# Nanobody mutations at a site on methionine–tRNA ligase

The site on this Bacillota methionine–tRNA ligase posed a problem of mixed chemistry. Much of it consisted of loops, with glutamates, lysines and an arginine interspersed among leucines and methionines. A binder had to cover the nonpolar surface while leaving the charged groups with either water or a partner.

Target sequence: MNEDIKIEPISEEFVDFETFSKSDFRVVKIKDCVAVPKSTKLLQFTLDDGTENERTILSGIHAYYEPEDLIGKNVIAILNLPPRKMMGIDSCGMLLSAVYNVGEEEKLHLMIVDENIPAGAKLY

Starting nanobody sequence: ELQLVESGGGLVQAGGSLTVSCAASGRTFSKYNLGWSRQAPGKERELVAGINVISVAKYADSVKGRFTISRDNAKNTLYLQMNSLKPEDTAMYYCAAHFRFEPLAAFLELVDYWGQGTQVTVSG

The two are predicted to dock like this:
Amino acid sequence: MNEDIKIEPISEEFVDFETFSKSDFRVVKIKDCVAVPKSTKLLQFTLDDGTENERTILSGIHAYYEPEDLIGKNVIAILNLPPRKMMGIDSCGMLLSAVYNVGEEEKLHLMIVDENIPAGAKLY
Amino acid sequence: ELQLVESGGGLVQAGGSLTVSCAASGRTFSKYNLGWSRQAPGKERELVAGINVISVAKYADSVKGRFTISRDNAKNTLYLQMNSLKPEDTAMYYCAAHFRFEPLAAFLELVDYWGQGTQVTVSG
Repeated sequence: MNEDIKIEPISEEFVDFETFSKSDFRVVKIKDCVAVPKSTKLLQFTLDDGTENERTILSGIHAYYEPEDLIGKNVIAILNLPPRKMMGIDSCGMLLSAVYNVGEEEKLHLMIVDENIPAGAKLY
Repeated sequence: ELQLVESGGGLVQAGGSLTVSCAASGRTFSKYNLGWSRQAPGKERELVAGINVISVAKYADSVKGRFTISRDNAKNTLYLQMNSLKPEDTAMYYCAAHFRFEPLAAFLELVDYWGQGTQVTVSG
């Protein structure tokens, strides 16, 4: 039987380069990851973004990952979104994932990248 | 900002059918995961059905086979077709949306926009 893979079509809308270039995408390192209290879905990430300060991002991917499996991984984030409060915690950015469906099942893969890339390296 | 307005609720006899609708205005509807939740008096709000950006649906066990969620991105409208209605389906039904970069599994914990609700009452 063939797999029933469903992927969102590529956008038919163009974005100009100036608008695209305003987004600050970087490699960040997961220093710590914990489940958010009173949530079954949210993980709280403490990230090395290449600066001297730790960065906090929350993401609803607990159904796909256990915290202990993510600590130490390099991942991709957009860092210059306005902070958003989630369960009383400021989430400062967003981790990138690839999402598709197989039949009725939604699949998600966090963008885990080469361990040799220094934290804070910028994507172009 | 996305604004959501439900309609189509009402009184229906057990075994009957009803369609509720959710009209959206403001931001681009197609970029959101969408869903219906419900809350009966004295009970917690529960997810009834969710639908992701590529129209793949997920249902609560209590409504599988009876309810169908769908979206029409051209009309900025979300639908819930409810068949074989039971008195226990009586509730206020709420339309909800969240950013498409979060998985559908985390829907209720990450809702960005709620509607004000439409009442569905199923009498025996």

All structures and binding outcomes here were computed, not measured. Residues were numbered sequentially along each chain, not by an antibody scheme, and belong to the binder unless marked as the target's. The starting nanobody engaged the site through CDR2 (contacts within positions 52–56) and CDR3 (within 99–112). Each candidate was built on, and compared with, the best design so far, called the incumbent.

Candidate 1. D112->W replaced a CDR3 aspartate that formed a salt bridge with target R84. The variant was predicted to bind about as strongly as the incumbent, which stayed. W112 lay against target R84, and binder E109 gained contact with target L42. The new packing may have offset the lost ion pair.

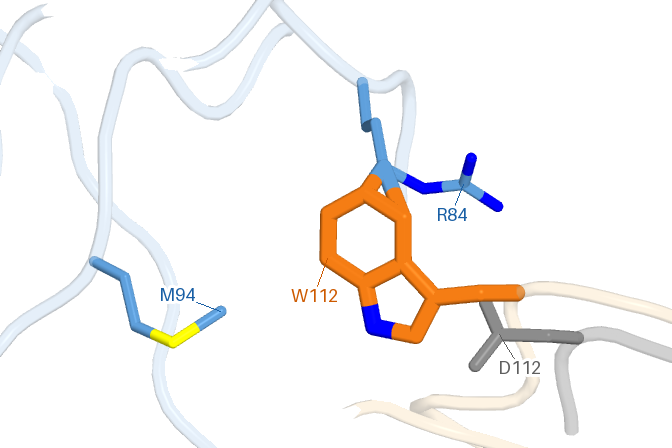
D112->W near target R84 and M94, with the old side chain gray, the new one orange and target residues blue. Each close-up shows one of several predicted models, with close polar atoms joined by dashes; the text counts only contacts that most of the models share.

Candidate 2. V56->H changed a CDR2 valine that rested on target N101 and E104. Relative to the incumbent, it was expected to bind worse, and it was dropped. No reliable binding pose emerged, so a poor fit of the larger, polar ring was only a guess.

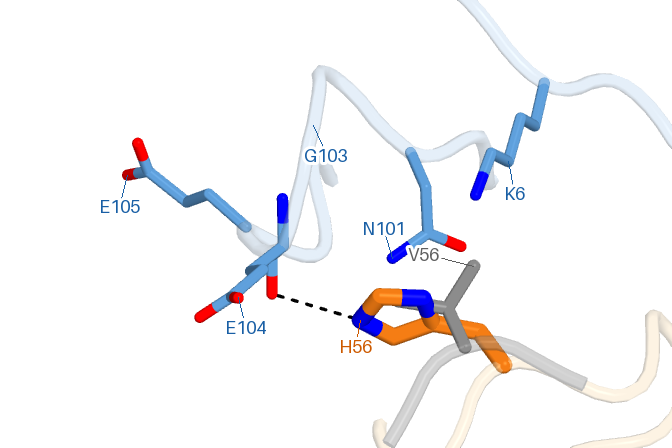
V56->H near target K6, N101 and E104.

Candidate 3. V53->K and A105->I came together. V53 in CDR2 had touched target E8, while A105 in CDR3 had made a backbone hydrogen bond to target K41. The pair was computed to be favorable for binding and became the incumbent. K53 only grazed target E8, whereas I105 packed against target K41 and A63. Binder E109 reached target L42, and binder V111 gained a backbone hydrogen bond to target R84. Added nonpolar contact was a plausible cause, but neither mutation was isolated.

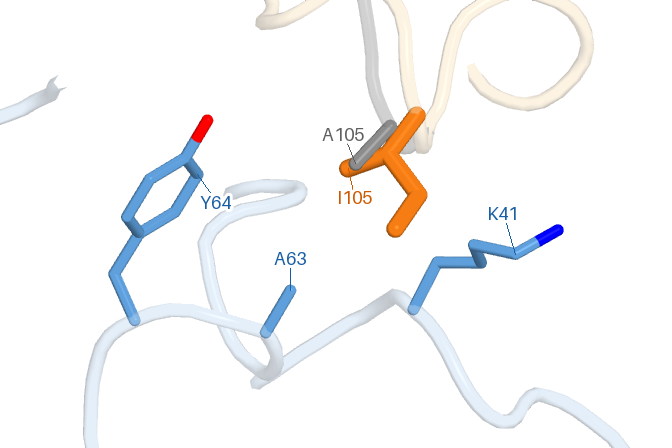
A105->I near target K41, A63 and Y64.

Candidate 4. R100->D and E102->H altered CDR3. R100 had lain against target L81 and R84 and hydrogen-bonded to the target's P82 backbone. Binder E102 had touched target S59 and bonded to the target's G60 backbone. Modeling suggested that the binder lost affinity, and the pair was discarded. D100 made no lasting contact, H102 merely brushed target G60, and neighboring CDR3 contacts fell away. Losing both hydrogen bonds may have contributed.

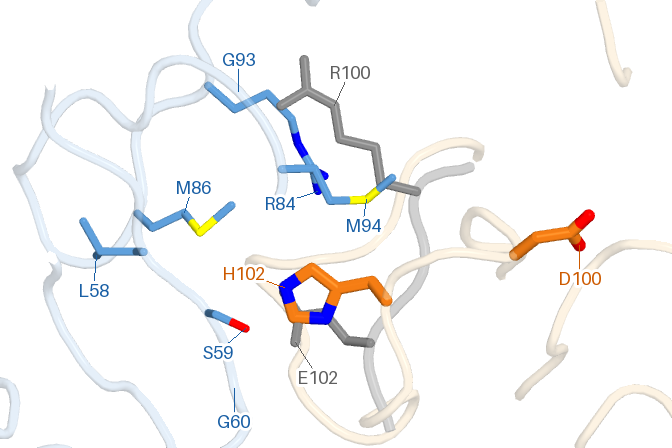
R100->D and E102->H near target S59, G60, R84 and M94.

Candidate 5. A106->Q enlarged a CDR3 alanine that sat against target K41 and G60. Following this mutation, the binder was predicted to bind less tightly, so alanine stayed. Q106 kept only target K41. Binder P103, I105 and E109 each lost packing, although R100 reached target M94. The longer side chain probably displaced a close-fitting loop.

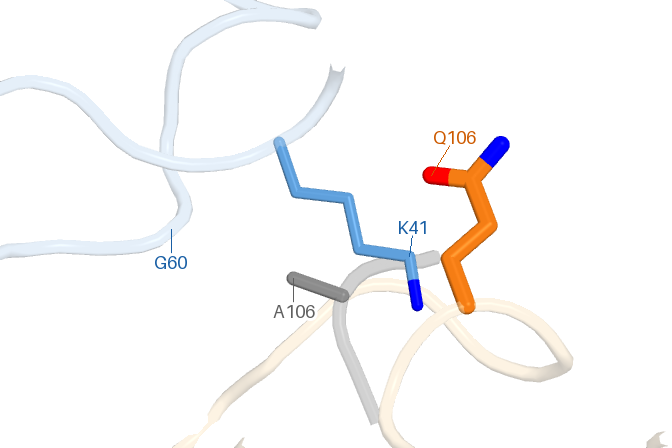
A106->Q near target K41 and G60.

Candidate 6. I54->D replaced a CDR2 isoleucine nestled against target K6, E8 and N101. In the predictions, the variant bound far less strongly than the incumbent, and it was rejected. It could not be placed with confidence. Lost nonpolar packing and a carboxylate near target E8 were likely costs.

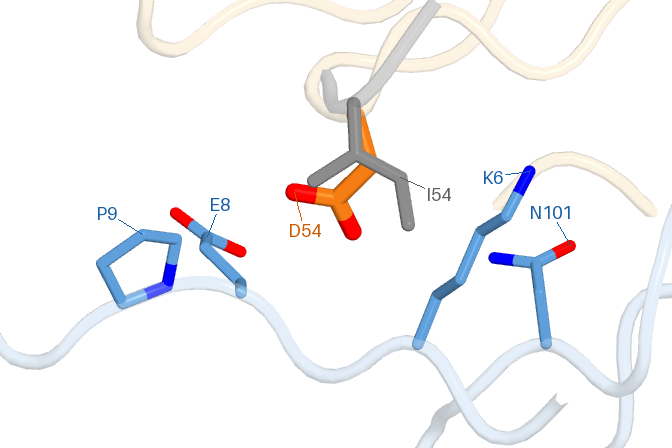
I54->D, laid onto the earlier design's pose, near target K6, E8 and N101.

Candidate 7. K31->R changed a CDR1 lysine that scarcely reached target E13. Relative to the incumbent, it was expected to bind about the same, and it was not kept. R31 formed a salt bridge with target E13. At the edge of the interface, competing water may have made that bridge worth little.

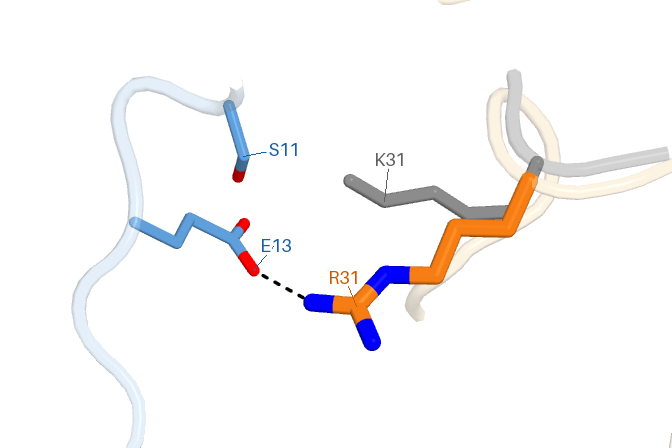
K31->R near target S11 and E13.

Candidate 8. V56->Y and I105->R replaced the CDR2 valine on target N101 and E104 and the CDR3 isoleucine on target K41 and A63. The pair was computed to be strongly unfavorable and was set aside. No dependable pose was found. Crowding at position 56, or repulsion between R105 and target K41, could have been responsible.

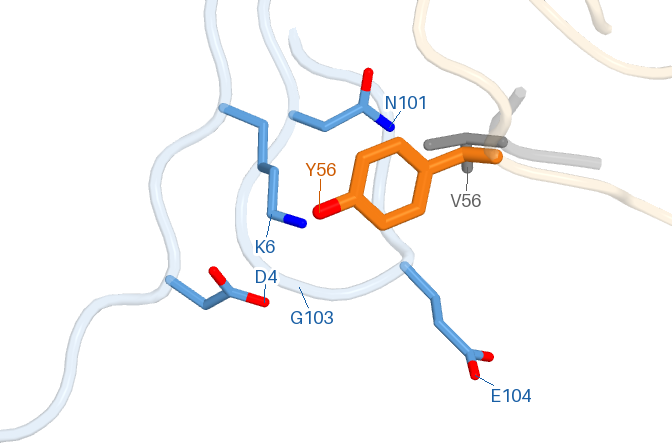
V56->Y near target K6, N101 and E104.

Candidate 9. I54->V was combined with P103->T in CDR3. The isoleucine had contacted target K6, E8 and N101, and the proline target G60, Y64 and L108. Modeling suggested that the binder roughly retained its affinity, and the incumbent stood. V54 kept only target K6, T103 hydrogen-bonded to target E106, and binder A106 and E109 lost some packing. The new bond perhaps compensated for the reduced contact.

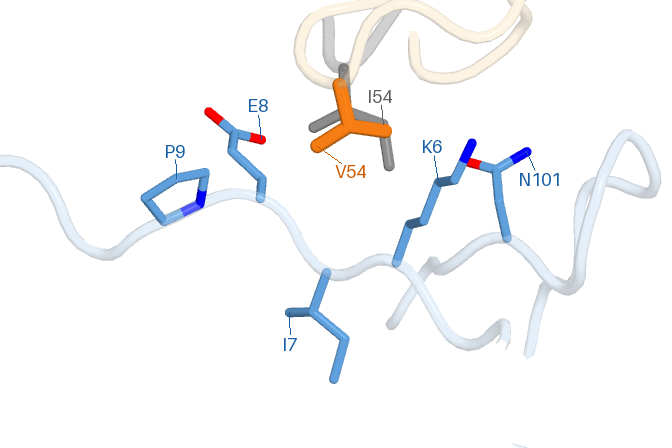
I54->V near target K6, E8 and N101.

Candidate 10. N52->E changed a CDR2 asparagine then in light contact with target N101 and E106. Following the mutation, the binder was predicted to bind far less tightly, so asparagine remained. The pose was uncertain, but a longer, negative side chain would plausibly have been repelled by target E106.

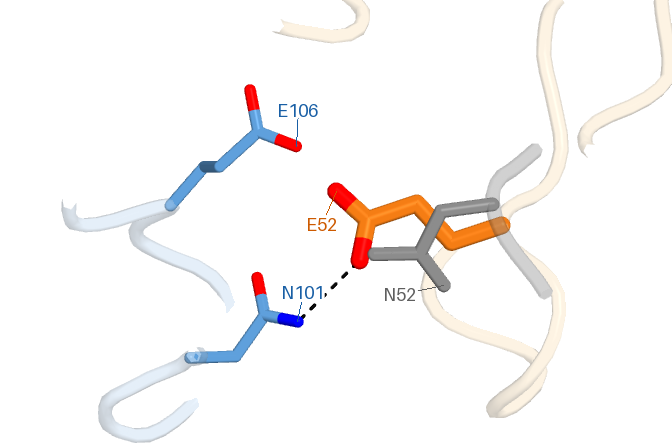
N52->E near target N101 and E106.

Candidate 11. L104->K replaced a CDR3 leucine whose backbone hydrogen-bonded to target E106. The modeled variant bound less strongly than the incumbent and was dropped. K104 only skimmed target K41 and E106. Binder R100 and F101 gained contacts, while P103, A106 and E109 lost some. The loop seemingly shifted, giving up the backbone bond without earning a salt bridge.

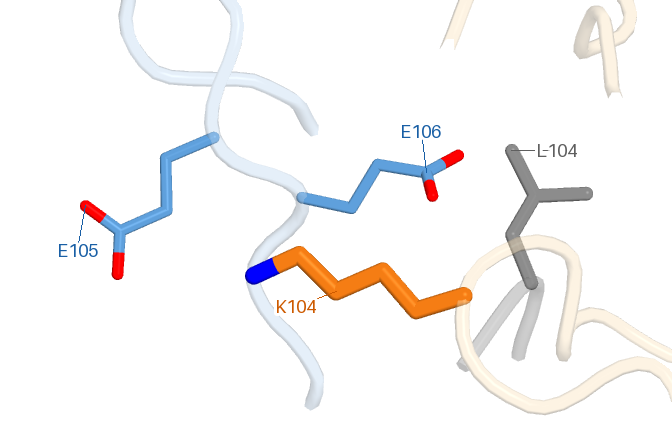
L104->K near target E105 and E106.

Candidate 12. I54->Y put an aromatic ring where isoleucine met target K6, E8 and N101. Relative to the incumbent, it was expected to bind far worse, and it was discarded. No trustworthy pose resulted. Taken with the aspartate and valine variants, this suggested a preference for a modestly sized nonpolar side chain.

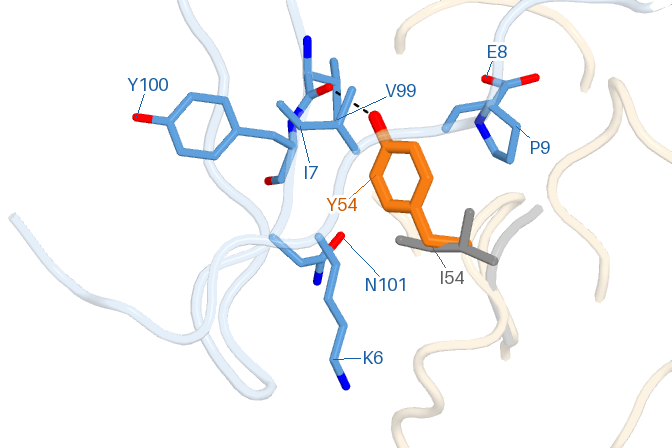
I54->Y near target K6, E8, V99 and N101.

Candidate 13. F99->D replaced a CDR3 phenylalanine that had no stable target contact in the incumbent. The mutation was computed to be favorable for binding and was carried forward. D99 had no stable contact either, and the links from binder E109 to target L42 and from binder V111 to target R84 disappeared. The contacts did not explain the gain.

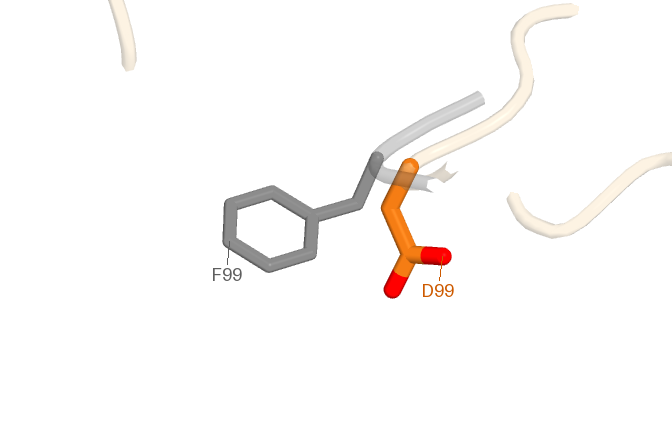
F99->D, with no target residue close enough to be drawn.

Candidate 14. R100->Q removed an arginine that bonded to the target's P82 backbone and leaned on target L81 and R84, despite the latter's like charge. Modeling suggested a large loss of affinity, so arginine stayed. Q100 touched only target R84. Binder F101 and E102 gained contacts, but N52 lost its hydrogen bond to target E106, and binder L110 left target L42 and M86. These wider losses may have outweighed any relief of repulsion.

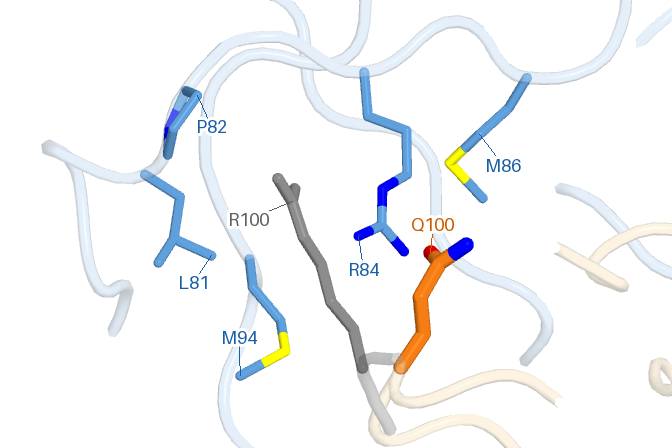
R100->Q near target L81, P82 and R84.

Candidate 15. K53->Y and E109->W were paired. K53 had rested on target E8, while E109 in CDR3 had hydrogen-bonded to target S39 and packed against target S39 and K41. Following both mutations, predicted binding was far weaker, and the incumbent held. No pose was convincing. The rings may have been too bulky, but their effects could not be separated.

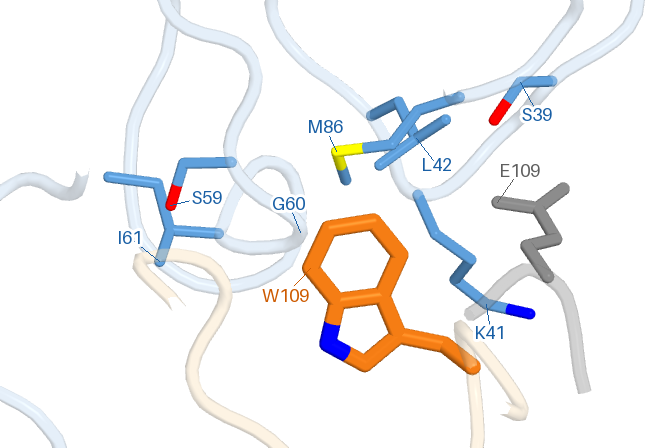
E109->W, laid onto the earlier design's pose, near target S39, K41 and L42.

Candidate 16. K53->V restored the starting residue where lysine lay against target E8. The variant was predicted to bind more strongly than the incumbent and replaced it. V53 also touched target E8, which gained a salt bridge from binder K31. Binder R100 reached target M94, although E109 lost packing with target S39 and L110 its backbone bond to target R84. Valine perhaps left room for the new bridge. In hindsight, I105 seemed the likelier source of candidate 3's gain.

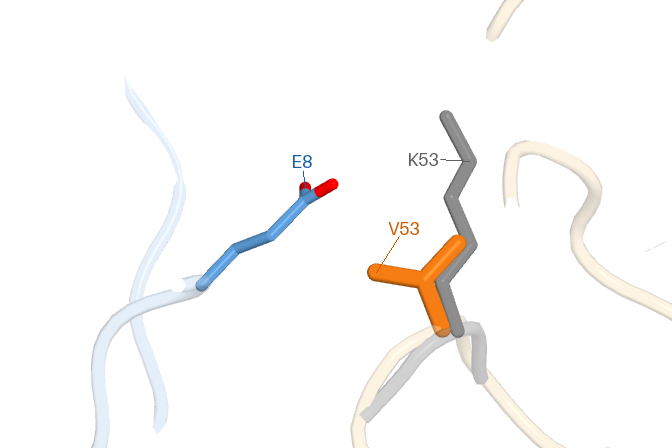
K53->V near target E8.

Candidate 17. I105->K replaced the isoleucine resting on target K41 and A63. The mutation was computed to be unfavorable and was not adopted. K105 made a backbone hydrogen bond to target K41 and lay along the target helix at A63 and Y64. Positive charge near target K41 may have been the cost, consistent with the arginine in candidate 8.

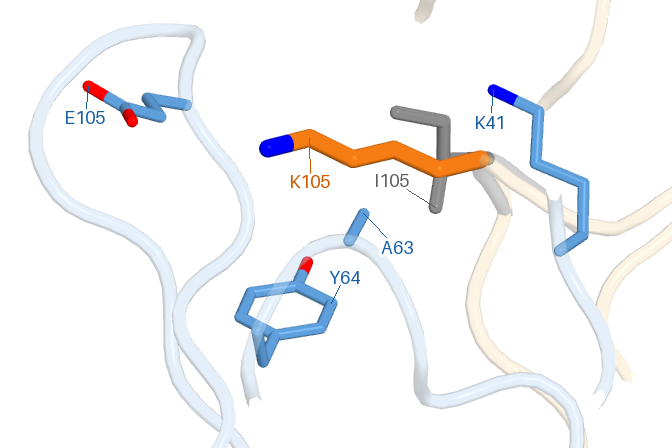
I105->K near target K41, A63 and Y64.

Candidate 18. R100->N shortened the residue that contacted target L81, R84 and M94 and bonded to the target's P82 backbone. Modeling suggested that affinity was about unchanged, and the incumbent stayed. N100 kept contact with target R84 and M94, while binder F101 lost target L108. Reduced repulsion may have balanced the lost contacts. Why glutamine had fared so much worse was unclear, though it was tested on a different incumbent.

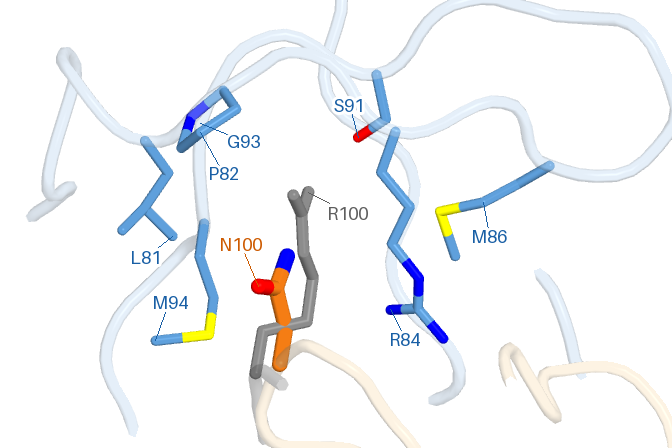
R100->N near target L81, P82, R84 and M94.

The best design overall was candidate 16, which differed from the start by F99->D and A105->I and was predicted to bind far better. Its interface was modeled with moderate confidence. In that model D99 formed a salt bridge with target R84, a possible benefit not seen in candidate 13.

Final sequence: ELQLVESGGGLVQAGGSLTVSCAASGRTFSKYNLGWSRQAPGKERELVAGINVISVAKYADSVKGRFTISRDNAKNTLYLQMNSLKPEDTAMYYCAAHDRFEPLIAFLELVDYWGQGTQVTVSG

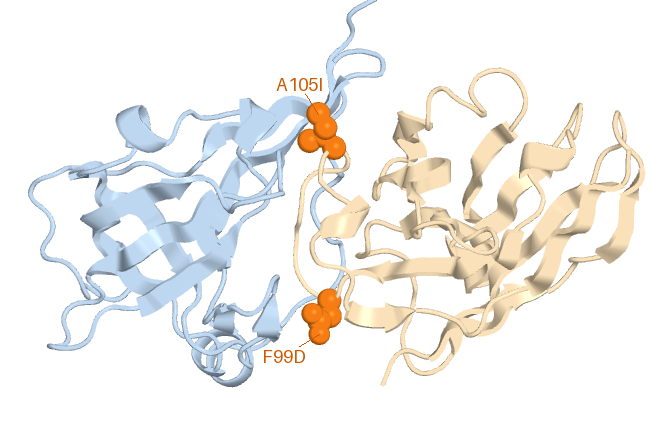
The final complex, with the target pale blue, the binder pale orange and the side chains changed by F99->D and A105->I as orange spheres.

The predictions favored an interface carried mainly by CDR3, with isoleucine at 105 against target K41 and A63, a small residue at 106 and leucine at 104. Aspartate suited position 99 near target R84, whereas 112 accepted aspartate or tryptophan, and 100 arginine or asparagine. Binder F101, P103 and L110 supplied nonpolar packing, and E102 and E109 hydrogen bonds, though none was tested alone. In CDR2, the predictions favored asparagine at 52 and branched nonpolar side chains at 53, 54 and 56. They disfavored acids at 52 and 54, rings at 54 and 56, lysine at 53, 104 and 105, and glutamine at 100 and 106.